# Point mutations in a nanobody designed against a bacterial hemerythrin-like metal-binding protein

Target sequence: MSSKLNLIGFTEEYLLDIPEIDEQHKRFFDLLAKIGDAAPDLYKVLDDDEVDAVVDVLDELRDYAMLHFRTEEAYMREVDYPGIAKQKSEHNRFMTDVIRMEAEFMNGSAIPAIKIRNFMHDWYREHILELDKPFSLFYKEKTG

Starting nanobody: EVQLVESGGGLVQAGGSLRLSCVASGITLSGQLMAWYRQPPGNERDWVATIIGERTQYADSVKGRFTVSRDNAKNTLYLQMNSLEPEDTATYYCWDFTDEIWGQGTLVTVSS

Backbone model:
Amino acid sequence: MSSKLNLIGFTEEYLLDIPEIDEQHKRFFDLLAKIGDAAPDLYKVLDDDEVDAVVDVLDELRDYAMLHFRTEEAYMREVDYPGIAKQKSEHNRFMTDVIRMEAEFMNGSAIPAIKIRNFMHDWYREHILELDKPFSLFYKEKTG
Amino acid sequence: EVQLVESGGGLVQAGGSLRLSCVASGITLSGQLMAWYRQPPGNERDWVATIIGERTQYADSVKGRFTVSRDNAKNTLYLQMNSLEPEDTATYYCWDFTDEIWGQGTLVTVSS
Repeated sequence: MSSKLNLIGFTEEYLLDIPEIDEQHKRFFDLLAKIGDAAPDLYKVLDDDEVDAVVDVLDELRDYAMLHFRTEEAYMREVDYPGIAKQKSEHNRFMTDVIRMEAEFMNGSAIPAIKIRNFMHDWYREHILELDKPFSLFYKEKTG
Repeated sequence: EVQLVESGGGLVQAGGSLRLSCVASGITLSGQLMAWYRQPPGNERDWVATIIGERTQYADSVKGRFTVSRDNAKNTLYLQMNSLEPEDTATYYCWDFTDEIWGQGTLVTVSS
């Protein structure tokens, strides 16, 4: 099944029960879905208007990811989360990869928009389930 | 063999301006994907700006205040920083995405 081509939106399994963070995760997946609205077929060569529309969404995603990571890190500082250094490292690596992929896409690189979308989707899913979930358990213990 | 050398940092008052330079050797900057990062004291390196060809991108925190540019004849990357704020205090690094090389950094201190 080639299901990686269809975005899986925010689901209950992503909930951390930290309302501000959950809202931002939902917003991020909503932004990812907009890439499909910017171009009807992300597998094909995009025309100039489609490229511009995709770039606008990618700019918004990049800026929102930075805001979101700073929000998460602030929550982690609030409770002196021992895993914050690893979280920051993963956040910085993601941002570097997204910046590179967007720049290569804008410069006429062979990298298709669908690869960027799938990279961001898969990274966020894995990051939430593997790193944010353990943080949310620690946060509840400290605050509840 | 490939080297990036930043310069132009220093102490400046809030509201002031500085221009940083990154001189490359061992590579030709024309067409390379290059970036500026900064590391505030006690913090991680943060992305500031990127340039490839004629296209530029900026972090939200510096949009409208900072400008990245390139002088191909001098093989030099620039960062023009205007309307500086104390939050801009950091060591600034240039970065080459292709060769994955950092410069040594140049310290910018913005006093209130």

The site on this hemerythrin-like protein is largely helical, with nonpolar I99, A103 and M106 amid polar and charged residues such as D59, R62, T96, R100, E102 and N107. The nanobody meets it with its framework and all three complementarity-determining regions (CDRs). Numbering is sequential along each chain and follows no antibody scheme. All structures and binding effects are computed rather than observed.

## Q57K

Binder Q57, in CDR2, hydrogen-bonds to target E102 and rests against M106. Predicted affinity after Q57K stands above that of the starting nanobody. Lysine keeps the M106 contact and trades the hydrogen bond for a salt bridge with target D59, the likely source of the gain. This candidate becomes the working design.

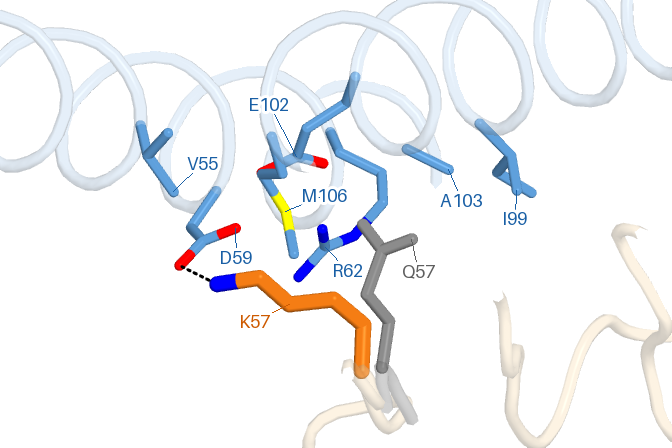
Q57K (old side chain gray, new orange) with target V55, D59, R62, E102 and M106 among the residues in blue. Here and below, any dashes link polar atoms that lie close in one sampled model; only those that persist from model to model count as bonds in the text.

## S30E

Binder S30, in CDR1, has no persistent contact with the target. The computed verdict on S30E is little change, and serine stays. Glutamate finds no lasting partner either, which probably explains the indifference.

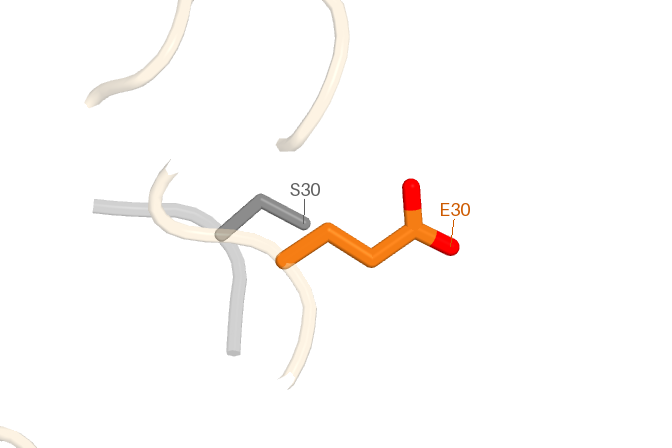
S30E, with no target residue near enough to draw.

## F97Q

Binder F97, in CDR3, lies against target T96, I99 and R100, with a backbone hydrogen bond to R100. The prediction for F97Q is that binding deteriorates sharply, and the mutation is dropped. The candidate cannot be placed reliably on the target, suggesting that a polar amide is a poor substitute for nonpolar packing here.

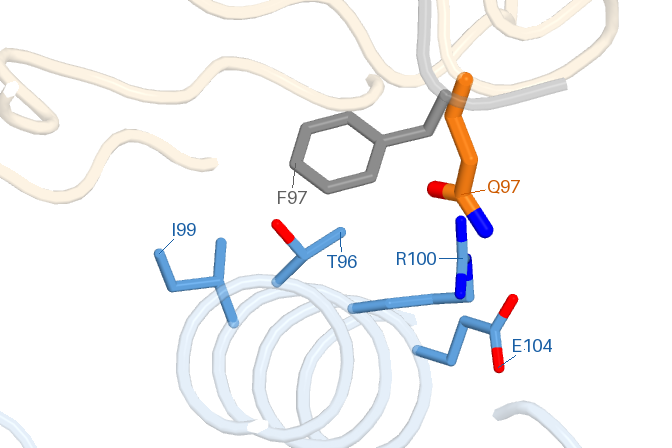
F97Q laid onto the earlier design's pose, with target T96, I99, R100 and E104.

## I52F

Binder I52, in CDR2, touches target A103 and N107. Following I52F, the target is expected to be bound about as well as before, so isoleucine stays. The ring keeps both contacts and reaches target E104, while binder K57 gains a salt bridge to target E102. These additions bring no evident benefit.

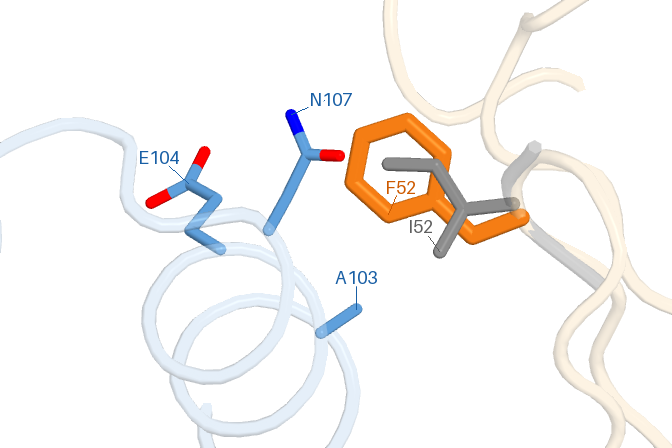
I52F with target A103, E104 and N107.

## L33Q

Binder L33, in CDR1, sits against target R100 and A103. Modelled affinity after L33Q falls far below that of the working design, which keeps leucine. No dependable binding geometry emerges. A polar amide is probably costly to bury against the methyl group of A103.

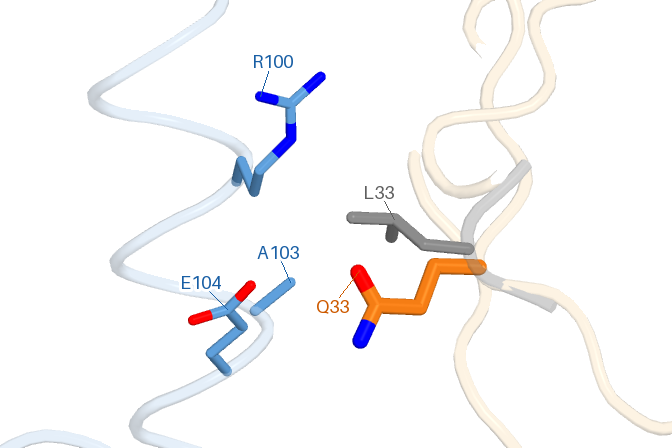
L33Q with target R100, A103 and E104.

## Y58F

Binder Y58, in CDR2, only grazes target R62. With Y58F, predicted binding is steady, and tyrosine is retained. Phenylalanine brushes target R62 and D63, and binder K63 gains a salt bridge to the latter. The hydroxyl appears dispensable.

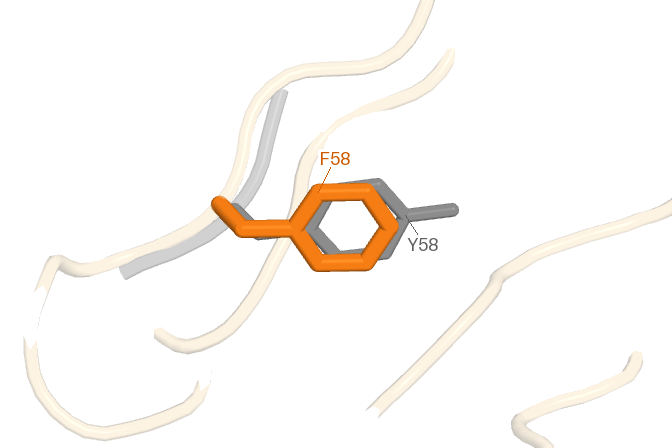
Y58F, with no target residue close enough to show.

## L33A

L33A shortens the binder leucine that meets target R100 and A103. The computed result is that binding deteriorates, and the mutation is set aside. The candidate's placement is uncertain, but a methyl group plausibly cannot fill the space that leucine occupies.

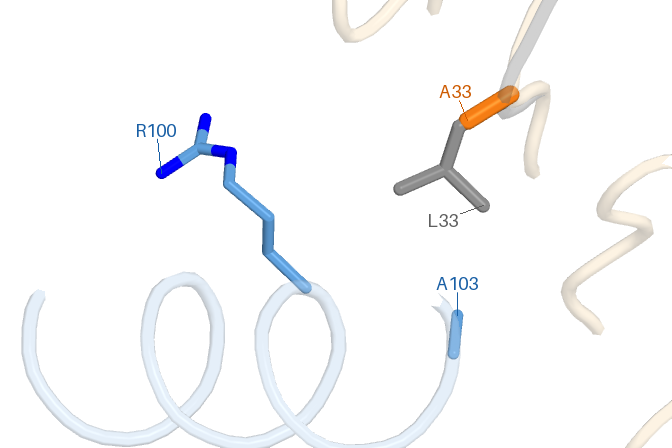
L33A laid onto the earlier design's pose, with target R100 and A103.

## I52V

I52V removes one carbon from the binder side chain touching target A103 and N107. Following this mutation, the target is predicted to be bound far better, and the candidate becomes the working design.

Valine keeps both contacts and adds target M106. Binder L33 shifts from target R100 to E104 and N107, binder R55 gains a salt bridge to target D52, and binder E44 loses contact with target K88. The smaller branched side chain may let the neighbouring loops settle more favorably against the helix.

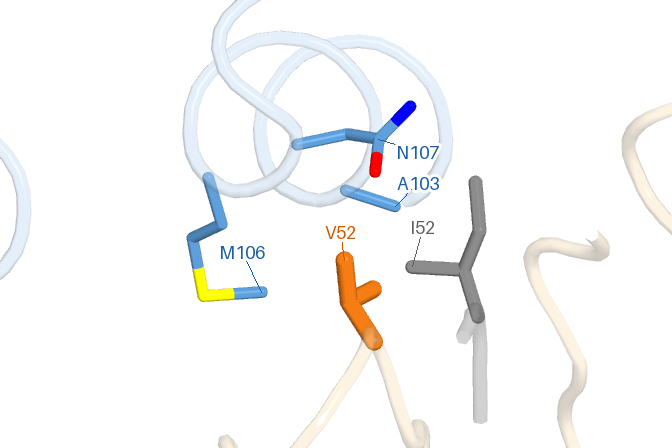
I52V with target A103, M106 and N107.

## F97I

Binder F97 now contacts target I99, R100 and A103 and retains its backbone hydrogen bond to R100. Predicted affinity after F97I exceeds that of the working design, and the mutation is carried forward.

Isoleucine touches only R100, but binder Y37 and N43 gain hydrogen bonds to target T96 and K88, respectively, and binder W95 meets T96. A compact residue that remains nonpolar, unlike glutamine, may allow a better fit elsewhere.

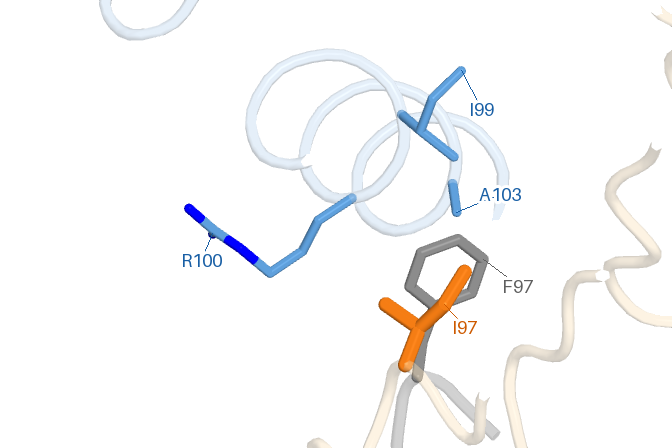
F97I with target I99, R100 and A103.

## L33H

Binder L33 now lies against target A103, E104 and N107. The modelled verdict on L33H is much weaker binding, so leucine remains. Histidine keeps A103 and N107 but loses E104, while binder I97 picks up target A103. These modest shifts hardly explain so large a loss, although a rigid, polar ring may fit poorly where leucine packs.

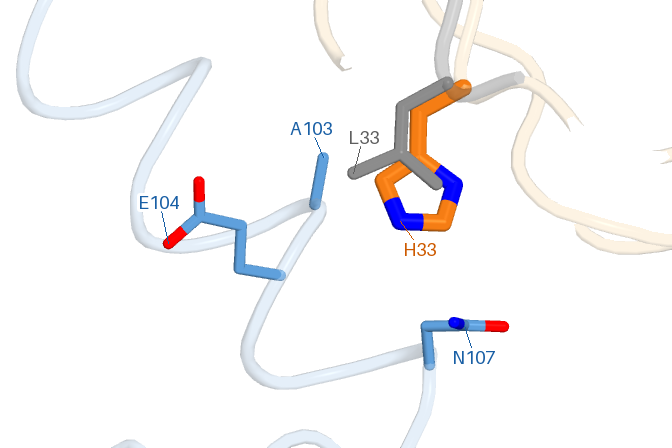
L33H with target A103, E104 and N107.

## A59E

Binder A59, in CDR2, makes marginal contact with target M66. For A59E, the prediction is that binding holds steady, and alanine is kept. Glutamate rests more fully on M66, but the cost of bringing a charge beside a nonpolar side chain may offset that packing.

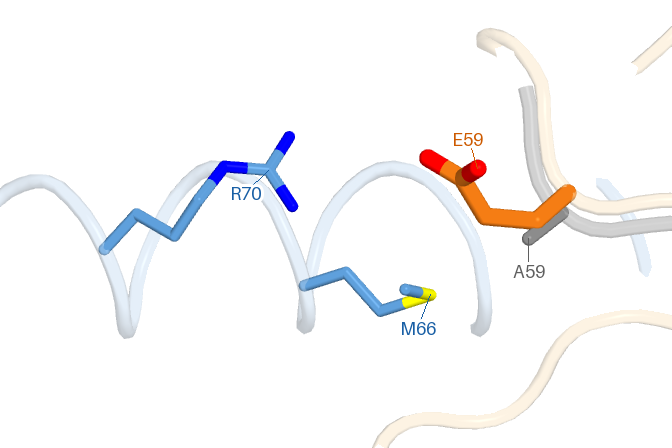
A59E with target M66 and R70.

## K57L

Binder K57 lies along target D59 and M106 and forms a salt bridge with D59. Following K57L, the target is expected to be bound far more weakly, and the mutation is discarded. Leucine touches target E102 and M106, but the salt bridge disappears, as does the hydrogen bond from binder N43 to target K88. Nonpolar contact apparently cannot replace the charge pair.

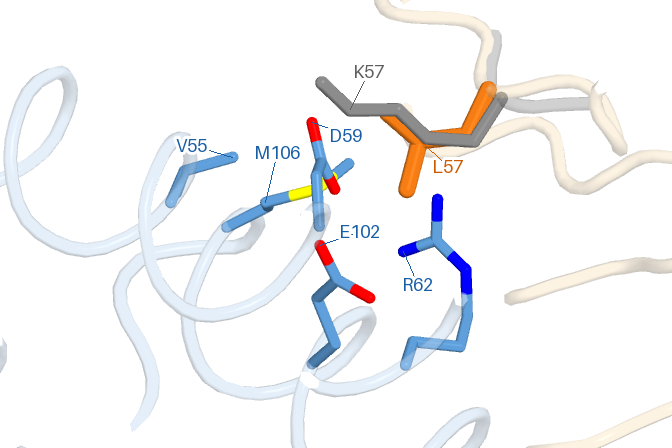
K57L with target V55, D59, R62, E102 and M106.

## K57R

K57R places a different cation at the binder position that pairs with target D59 and touches M106. Computed affinity stands below that of the working design, so lysine stays. Arginine keeps the salt bridge and contacts target V55 and M106. The retained charge may explain why the loss is smaller than with leucine, while the broad guanidinium group may fit less well than lysine's amine.

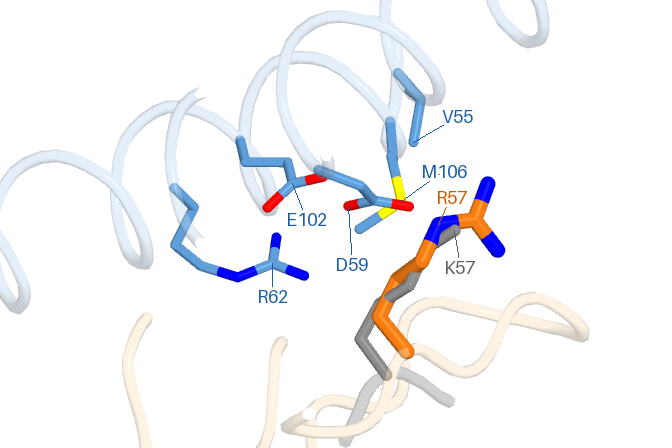
K57R with target V55, D59, R62, E102 and M106.

## Y58L

Y58L removes the binder ring that skims target R62. Predicted binding is essentially unchanged, and the mutation is not adopted. Leucine makes the same glancing contact, consistent with a peripheral position that needs neither ring nor hydroxyl.

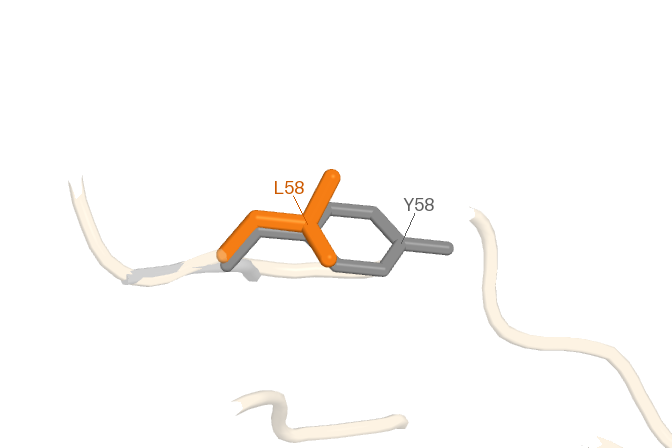
Y58L, with no target residue near enough to appear.

## K57N

K57N substitutes a short, neutral amide for the binder lysine that engages target D59 and M106. Modelled binding deteriorates greatly, and lysine is again retained. Asparagine only brushes target D59, R62, E102 and M106, and binder N43 loses its hydrogen bond to target K88. The new side chain probably lacks both the reach and the charge this position needs.

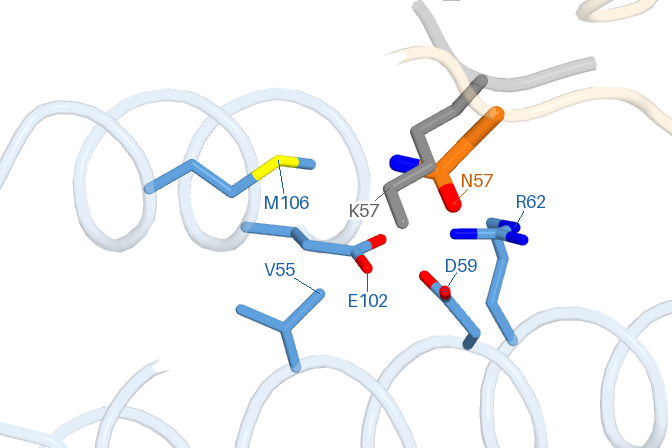
K57N with target V55, D59, R62, E102 and M106.

## V52Y

Binder V52 nestles against target A103, M106 and N107. Following V52Y, the target is predicted to be bound far less well, and valine stays. Tyrosine holds no lasting target contact, perhaps because its ring cannot occupy valine's niche. Phenylalanine is tolerated in the earlier background, but that comparison is with the less favorable isoleucine, so the effects of bulk and hydroxyl are not separated.

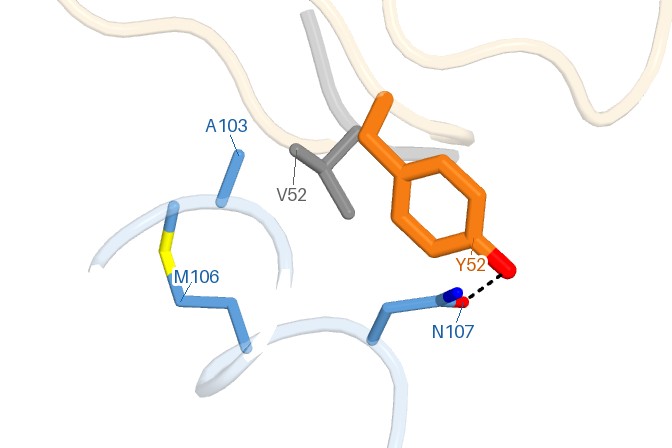
V52Y with target A103, M106 and N107.

## Q57K, I52V and F97I together

The best design carries these three mutations and is predicted to bind far better than the starting nanobody, with a confidently modelled interface.

Final sequence: EVQLVESGGGLVQAGGSLRLSCVASGITLSGQLMAWYRQPPGNERDWVATIVGERTKYADSVKGRFTVSRDNAKNTLYLQMNSLEPEDTATYYCWDITDEIWGQGTLVTVSS

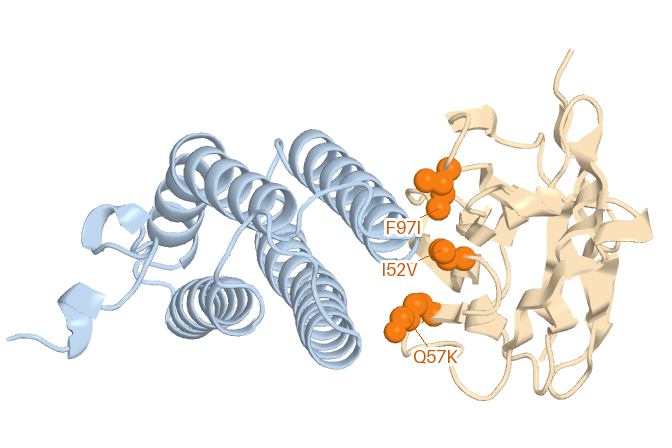
The final complex, with the target pale blue, the binder pale orange and side chains that differ from the start as orange spheres.

The predictions favor aliphatic side chains of the right size along the target's R100 to N107 stretch: binder L33 against A103, E104 and N107, binder V52 against A103, M106 and N107, and binder I97 against R100. At binder position 57 they favor a long, slender cation that pairs with target D59 while lying on M106, with lysine ahead of arginine.

Binder Y37, N43, E44, W47 and W95 supply further modelled contacts, and binder D60 sits near the like charge of target D63, but none of these positions is tested. The mutations tried at peripheral binder positions 30, 58 and 59 make little predicted difference, and added contacts alone are no guarantee of a gain. The predictions argue against polar or very small residues at binder position 33, tyrosine at 52, neutral residues at 57 and glutamine at 97.